# Antibody variants against a chitin-binding type-3 domain-containing protein

The target was a chitin-binding type-3 domain-containing protein from Pseudomonadota, possibly a single domain of it. Its binding site combined strands rich in aromatic and aliphatic side chains with loops bearing several glutamates.

Target sequence: MNLEELIAKTCVIGVSYFDTNGELMKQTQFAGQVLKVDAELGITVQLRHTDTSVQQADFIVPPNLDAWFKAPPGHYKHAPSGVDMENPDYLVTWNVYRTQENKPEGQHEWWEWVPNTERPQVGQDAGAG

Starting antibody Fv: VH: QVQLVQSGAEVKKPGASVKVSCKASGYTFTKYIINWVRQATGQGLEWMGWMYSGLDHTGYAQKFQGRVTMTRNTSISTAYMELSSLRSEDTAVYYCARADARNPWSPTSGFDVWGQGTTVTVSS VL: QSVLTQPPSVSAAPGQKVTISCSGSSSLFRFDDVYWYQQLPGTAPKLLIYSNDKRPSGIPDRFSGSKSGTSATLGITGLQTGDEADYYCGTSDIVRLGDPVFGGGTKLTVL

Co-folded model of the target and the binder:
């Protein structure tokens, strides 16, 4: 599978956020459709939220396909995150770590994205939020 | 040493467009994000959008979607913001500001270098 | 519309200490770092505090920042007349991919 094969595909994205000590801060989910792909700029996903009053910018994930698994057929629903998607093409899972880097202008903090390469059991992301 | 220098003041009529430039020096232009922020007289700061300088990739505030275009010319380390269909409410000082971002999926931290601002006046 | 709330103004005499508060919703503020900007009259904003409590090179240590829960504080000690400015807090929303958010600003008057 290459990046271009993801264009127009639907996905449910699971994200777990960790602090600098490796402690879990939050888990959340997004649902959407891949708009564009780029090996340097990442995979851009147009988000869909069930509550139309919630405004969501496009969501960018790293261009690492190791996080992408074909989704089993089904209805993927997680009301707290506004996820409600029938038969998404993919499930995508990321662990996002807060990290620090020194720069000439001072210390900078980043979020480092690590693919979760374990195949989801029973097709569900665990929520903590 | 790190510096953003913006184009000069503009006076426009309603319905026109304005294009503001922001020339970067003292750092690797293509490794950073340029944000555009405006400020009407006596008002606070209003974020308009960002552009990743390395690969013409942008995100616009919903309020400006359809009216704003952010571009760059990497050979001269210059970012541009164009706002169309101007109204009197668009009268403001427009700033470019640099944000350090390792990549587009890890947007960061505050705006560490600001341009001097470009006053845009929209009047009939 | 600002989701970060700042007092519209504060004042103090030269040599005194002042604090400026910045409050946000728990969902936005929980994960985001807080940044502080100083805008002297007629000038562009300048980064004063980054990552909640860190100072860029050239910012004197009488400026300090902190963050606790959904509230952040800018502290200024040894006030000088040159500190008279507008002060803005700001964050980025990691959950929504980096739409920056600014507070409404606080005017500091040094009497």
């Amino acid at each position: 599978m290459n990046l271009e094969e993801l264009i127009a595909k639907t996905c449910v994205i699971g994200v777990s956020y960790f602090d600098t000590n490796g402690e879990l801060m939050k888990q959340t989910q997004f649902a959407g459709q891949v708009l564009k792909v780029d090996a340097e700029l990442g995979i851009t996903v147009q988000l869909r939220h069930t509550d139309t009053s919630v405004q969501q910018a496009d969501f960018i994930v790293p261009p690492n396909l190791d996080a992408w698994f074909k989704a089993p057929p089904g209805h993927y629903k997680h009301a707290p995150s506004g996820v409600d998607m029938e038969n998404p093409d993919y499930l995508v899972t990321w662990n996002v770590y807060r990290t620090q880097e020194n720069k000439p202008e001072g210390q900078h903090e980043w979020w480092e994205w690590v693919p979760n390469t374990e195949r989801p059991q029973v097709g569900q992301d665990a929520g903590a939020g | 040493q790190v510096q953003l220098v913006q184009s000069g003041a503009e006076v426009k009529k309603p319905g026109a467009s304005v294009k503001v430039s922001c020339k970067a020096s003292g750092y690797t232009f293509t490794k950073y994000i340029i944000n555009w922020v405006r400020q009407a007289t006596g008002q606070g700061l209003e974020w308009m959008g960002w552009m990743y300088s390395g690969l013409d990739h942008t995100g616009y505030a919903q309020k400006f979607q359809g009216r704003v275009t952010m571009t760059r010319n990497t050979s001269i380390s210059t970012a541009y913001m164009e706002l169309s269909s101007l109204r009197s409410e668009d009268t403001a000082v427009y700033y470019c500001a640099r944000a350090d971002a390792r990549n587009p999926w890890s947007p960061t931290s505050g705006f560490d270098v600001w341009g001097q601002g470009t006053t845009v006046t929209v009047s009939s | 519309q600002s989701v970060l709330t700042q007092p519209p103004s504060v004042s103090a005499a030269p040599g005194q200490k002042v604090t400026i508060s910045c409050s946000g919703s728990s969902s936005l503020f929980r994960f985001d770092d807080v940044y502080w900007y100083q805008q002297l009259p007629g000038t562009a904003p300048k980064l004063l505090i980054y990552s909640n409590d860190k100072r860029p090179s050239g910012i004197p240590d009488r400026f300090s920042g902190s963050k606790s829960g959904t509230s952040a504080t800018l502290g200024i000690t040894g006030l000088q007349t040159g500190d008279e400015a507008d002060y803005y807090c700001g964050t980025s929303d990691i959950v929504r991919l980096g739409d920056p958010v600014f507070g409404g600003g606080t005017k500091l008057t040094v009497l």

All structures were computed, and every statement about binding is a prediction from a modeled interface rather than a measurement. Numbering is sequential along each chain. Antibody residues are marked heavy or light, and unmarked residues belong to the target. Each variant was compared with the parent sequence, the best design up to that point.

## The CDR-H3 tip and light-chain contacts

The first variant combined heavy P107L with light L97H. The proline had grazed target W111, and the leucine had rested against F59. Predicted binding was about the same, and the parent sequence stayed. Both replacements kept those contacts, suggesting that neither added much.

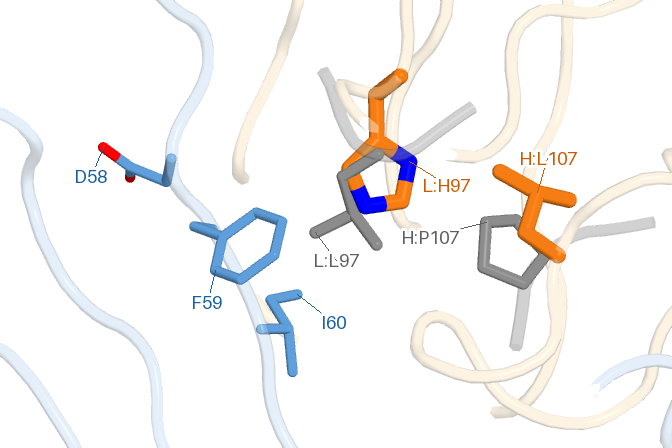
Light L97H and heavy P107L, with old side chains in gray, new ones in orange and target D58, F59 and I60 in blue. The close-ups each come from a single predicted structure, whose polar contacts are dashed; only those that persist from model to model count as bonds in the text.

Next came heavy S106N, at a serine hydrogen-bonded to the W111 backbone, and light L97Q, at the leucine beside F59. Predicted binding was much stronger, and this became the parent sequence. Asparagine kept the hydrogen bond while packing against W110 and W111; glutamine retained F59 and bonded to the I60 backbone. Both amides apparently combined packing with polar contact, though their contributions were not separated.

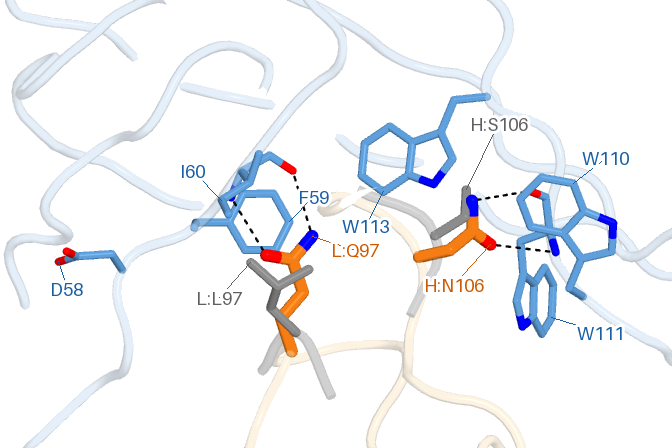
Light L97Q and heavy S106N with target F59, I60, W110 and W111.

Heavy W105F was paired with light Q97L. The tryptophan had touched L41, G42, I60 through P63, and W113, while the glutamine had engaged F59 and I60. The pair made predicted binding much weaker, and no reliable pose emerged. A smaller ring may have underfilled the broad patch, and leucine could not supply glutamine's side-chain hydrogen bond.

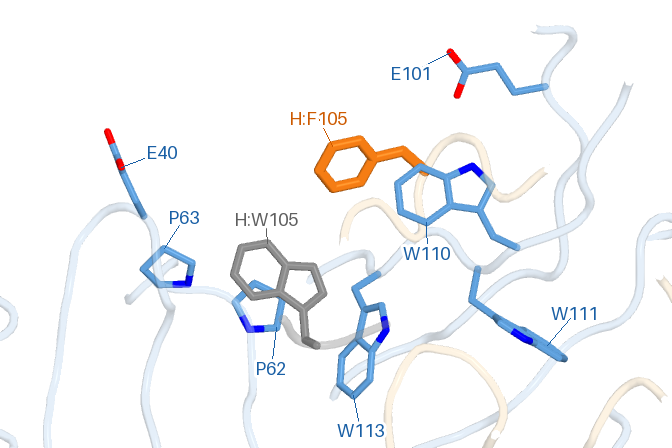
Heavy W105F laid onto the parent pose, near target P62, P63 and W113.

Light D33S replaced an aspartate that had formed a salt bridge with target R98 but lain near the like-charged E109. Predicted binding hardly changed, and the mutation was not kept. Serine hydrogen-bonded to R98, so relief from repulsion may have offset the lost salt bridge.

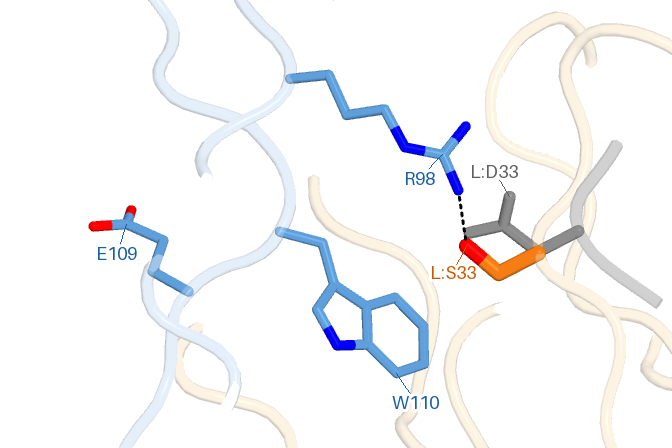
Light D33S with target R98, E109 and W110.

Heavy P104E and light I94L altered residues that had packed against L41 and I60, and against Y17 and W111, respectively. Much weaker predicted binding followed. The antibody could not be placed with confidence. Putting a charge against hydrophobic side chains was a plausible cause, although the leucine may also have mattered.

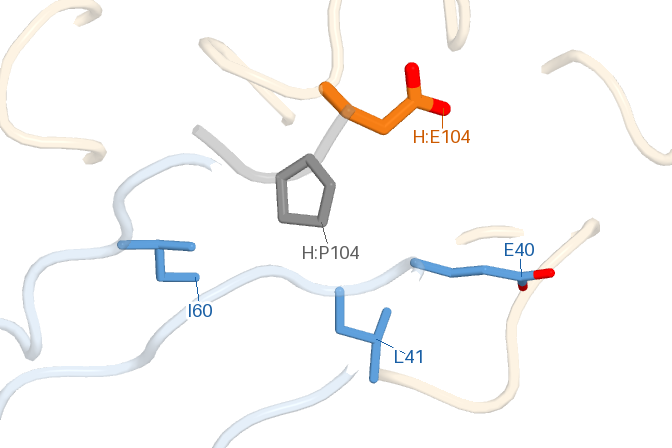
Heavy P104E laid onto the parent pose, with target E40, L41 and I60.

Heavy N106D and light Q97M replaced the amides bonded to the backbones of W111 and I60. Predicted binding was far weaker. In a shifted pose, aspartate touched W111 and bonded to W113, while methionine lay against F30 and L47. Losing both backbone hydrogen bonds probably outweighed these new contacts.

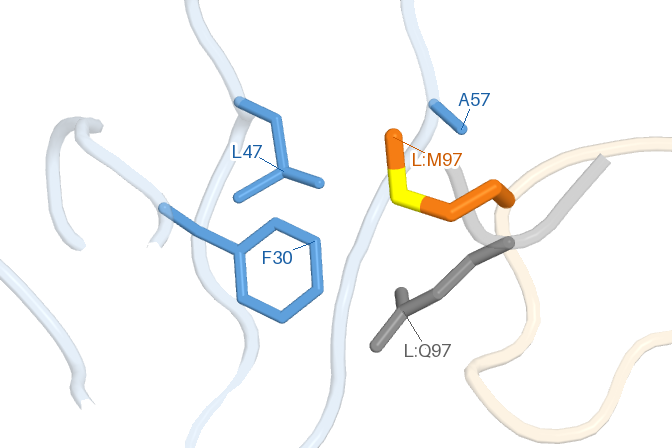
Light Q97M with target F30, L47 and A57, the old antibody laid onto the new pose.

## CDR-L2 and the edge of W111

Light N52P and light K54I came together. The asparagine had only brushed target R98, whereas the lysine had packed against E109 and formed a salt bridge with it. Predicted binding weakened sharply. The pose moved, leaving proline without a steady contact and isoleucine against W110. The lost charge pair or a more constrained loop could have been responsible.

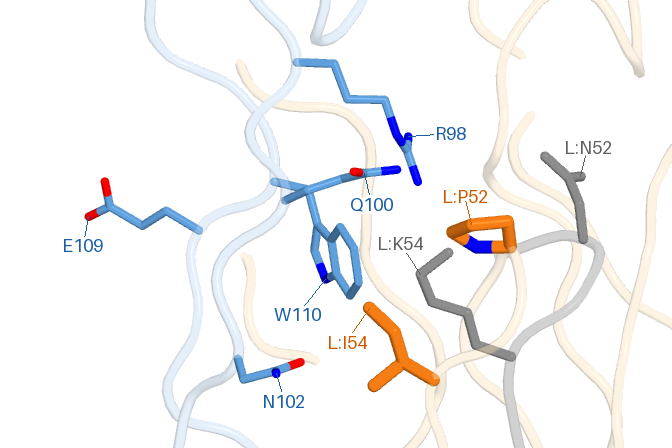
Light K54I and light N52P with target R98, E109 and W110.

Heavy P107M changed only the proline, which in this parent sequence rested on W111. The result was much weaker predicted binding. Methionine found no lasting contact and the pose shifted, suggesting that the compact ring had helped seat the loop.

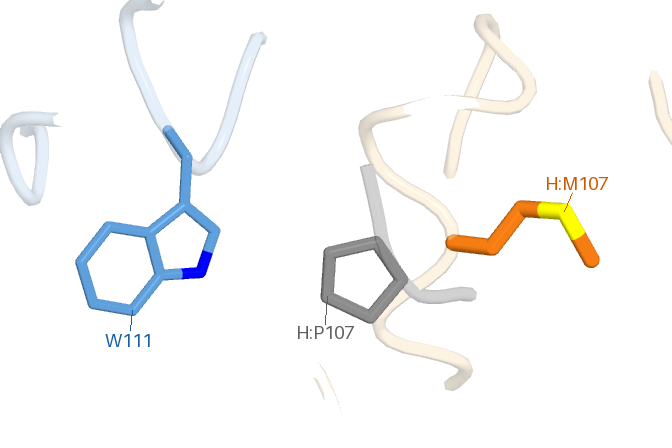
Heavy P107M with target W111.

Heavy P107I put a branched side chain at the same W111 contact. Predicted binding was again far weaker, with the contact gone and the pose displaced. Leucine had been tolerated in the first variant, when this position only grazed W111, so the proline may have mattered more once its neighbor was heavy N106.

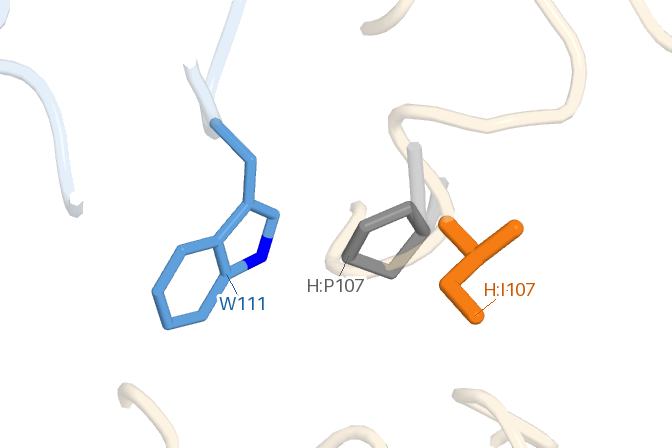
Heavy P107I with target W111.

Heavy P107A, also at the W111 contact, was combined with light F31Y, whose phenylalanine had lain against M25 and K26. This variant had much weaker predicted binding. The pose shifted and alanine lost W111, while tyrosine kept its neighbors and bonded to the M25 backbone. The preceding single mutations made loss of proline the likelier cause.

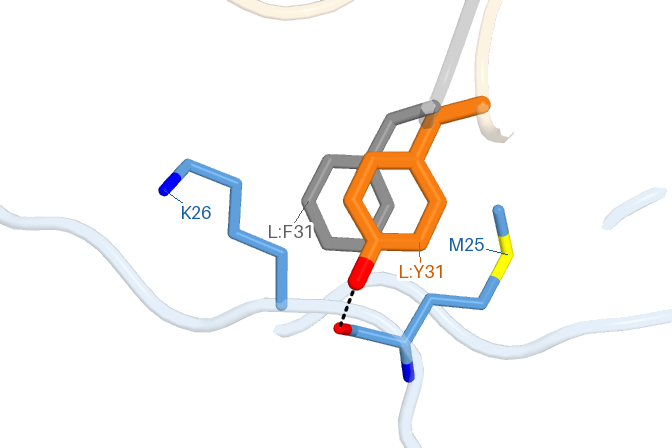
Light F31Y with target M25 and K26.

## CDR-H3 and the target's aromatic surface

Heavy W105I replaced the tryptophan spanning the patch from L41 to W113, and light D33E lengthened the acid paired with target R98. Predicted binding became far weaker, with no dependable pose to inspect. Both variants that shrank heavy W105 fared poorly, consistent with a need for its broad ring, but each carried a second mutation.

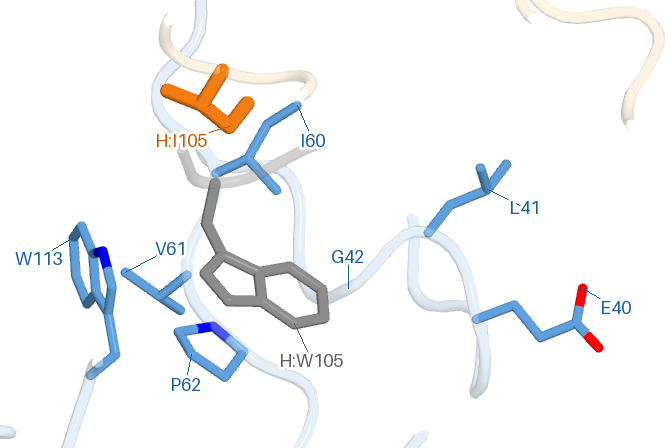
Heavy W105I laid onto the parent pose, with target L41, I60, P62 and W113.

Heavy N103F changed a residue with no stable target contact, while light I94Y changed one touching Y17 and W111. Predicted binding was weaker. Phenylalanine found no partner and tyrosine kept the same neighbors, so the contacts offered no clear explanation.

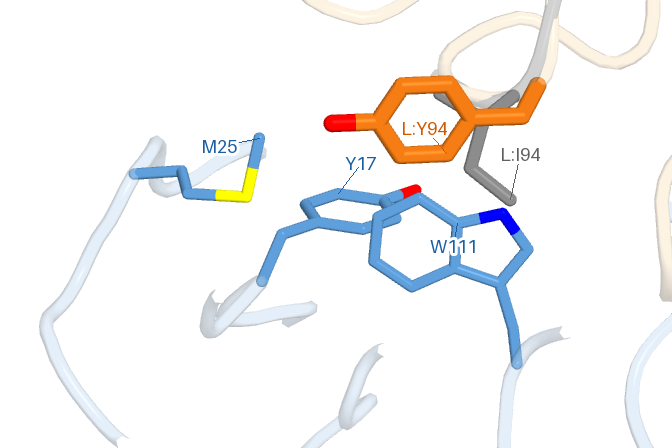
Light I94Y with target Y17, M25 and W111.

Heavy N106F, made alone, replaced the asparagine that had packed against W110 and W111 and bonded to the latter's backbone. It left predicted binding much weaker. The ring made no steady contact, the pose changed, and heavy P107 lost W111. This position appeared to favor a compact, neutral hydrogen-bonding group despite its aromatic surroundings.

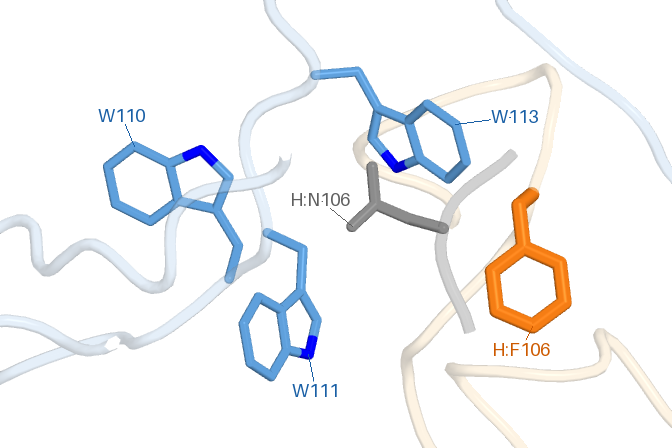
Heavy N106F with target W110, W111 and W113.

## The light-chain loops around M25 and K26

Light F31I and light R96T altered the ring against M25 and K26 and an arginine that had skimmed Q56. Predicted binding stayed roughly level, and neither was retained. In a shifted pose, isoleucine touched Y17, M25 and W111, and threonine grazed F30 and F59. Contacts gained, including a salt bridge from heavy K31 to E40, may have balanced those lost.

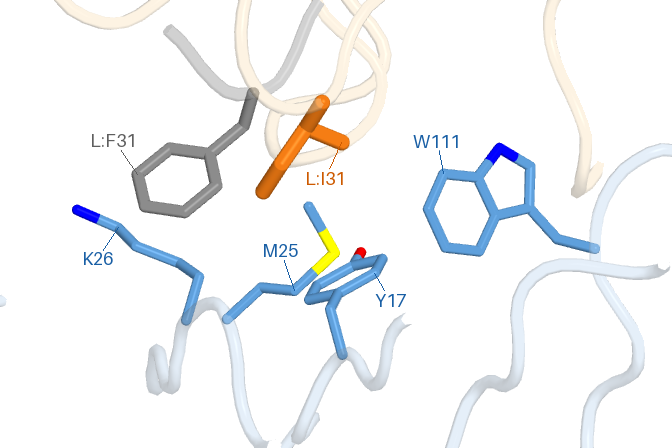
Light F31I with target Y17, M25, K26 and W111.

Heavy N106M replaced the amide at W110 and W111, and light V95Y enlarged a valine resting on Y17. Together they gave far weaker predicted binding. The pose moved, with methionine against E109 and W111 and tyrosine against K26. As with aspartate and phenylalanine at heavy 106, the W111 backbone bond disappeared, which probably contributed.

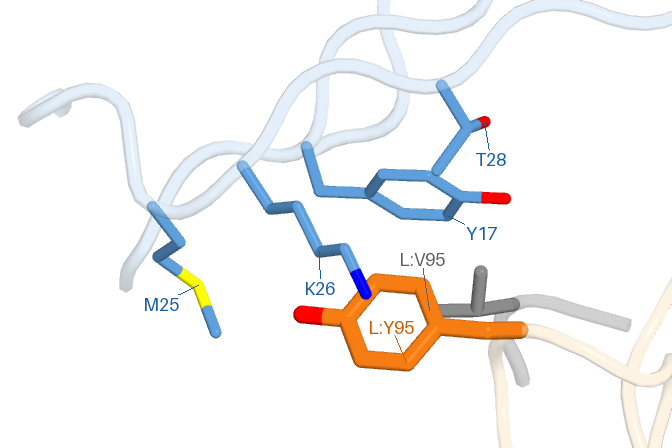
Light V95Y with target Y17, M25, K26 and T28.

Light L28D substituted an acid for a leucine that had packed against K26. Predicted binding was stronger, and the variant became the parent sequence. Aspartate formed a salt bridge with K26, likely a better match for lysine than nonpolar contact alone. Light V95 also gained a backbone hydrogen bond to Y17, although heavy W105 lost its own to W113.

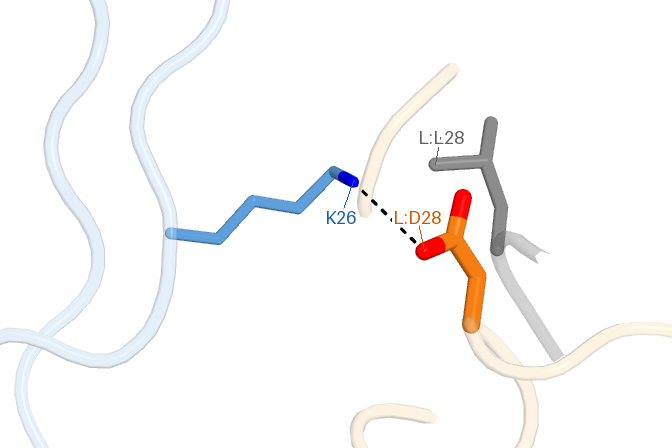
Light L28D with target K26.

Heavy N103R was combined with light F31Y. The asparagine now hydrogen-bonded to E109, and the phenylalanine lay against M25 and K26. Stronger predicted binding resulted, and both mutations were kept. Arginine packed against E109 and bonded to it through its own backbone, while tyrosine kept the ring's contacts and added a bond to the M25 backbone. That bond, or positive charge near an acidic loop, may have helped; neither mutation was tested alone.

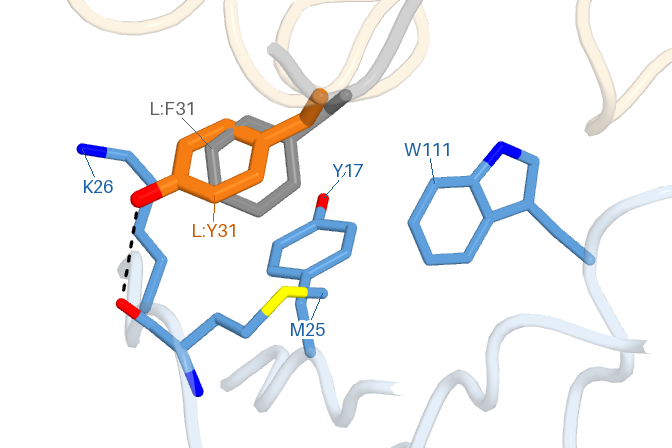
Light F31Y with target Y17, M25, K26 and W111.

## The whole interface

The best design carried heavy N103R and S106N with light L28D, F31Y and L97Q. Its predicted binding was much stronger than that of the start, and its interface was modeled with confidence.

Final sequence: VH: QVQLVQSGAEVKKPGASVKVSCKASGYTFTKYIINWVRQATGQGLEWMGWMYSGLDHTGYAQKFQGRVTMTRNTSISTAYMELSSLRSEDTAVYYCARADARRPWNPTSGFDVWGQGTTVTVSS VL: QSVLTQPPSVSAAPGQKVTISCSGSSSDFRYDDVYWYQQLPGTAPKLLIYSNDKRPSGIPDRFSGSKSGTSATLGITGLQTGDEADYYCGTSDIVRQGDPVFGGGTKLTVL

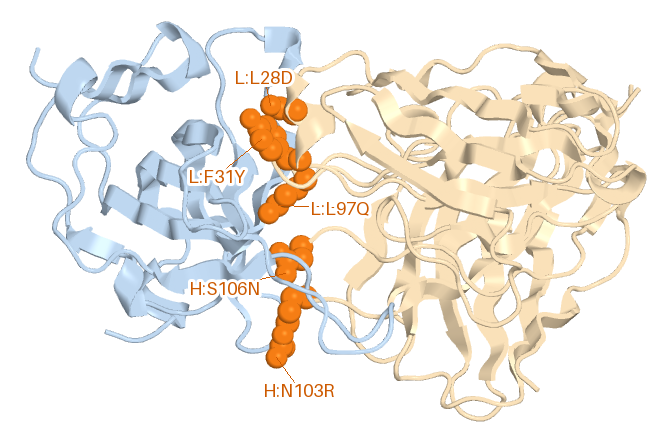
The final complex, with the target in pale blue, the antibody in pale orange and side chains that differ from the start as orange spheres.

The predictions favored a hydrophobic CDR-H3 core: heavy P104 against L41 and I60, the broad ring of heavy W105 across I60 through P63 and W113, and heavy P107 against W111. Neutral amides at heavy 106 and light 97 reached the target backbone. Around this core, the favored design paired light D28 with K26 and light D33 with target R98, although serine was tolerated at light 33. It also placed heavy R103 beside E109, light Y31 at M25 and light I94 against Y17 and W111.

The clearest changes to avoid were phenylalanine at heavy 106 and replacement of heavy P107 beside heavy N106. Paired mutations also argued, less directly, against shrinking heavy W105, charging heavy 104, placing aspartate or methionine at heavy 106, changing light I94, and combining proline at light 52 with loss of the lysine at light 54.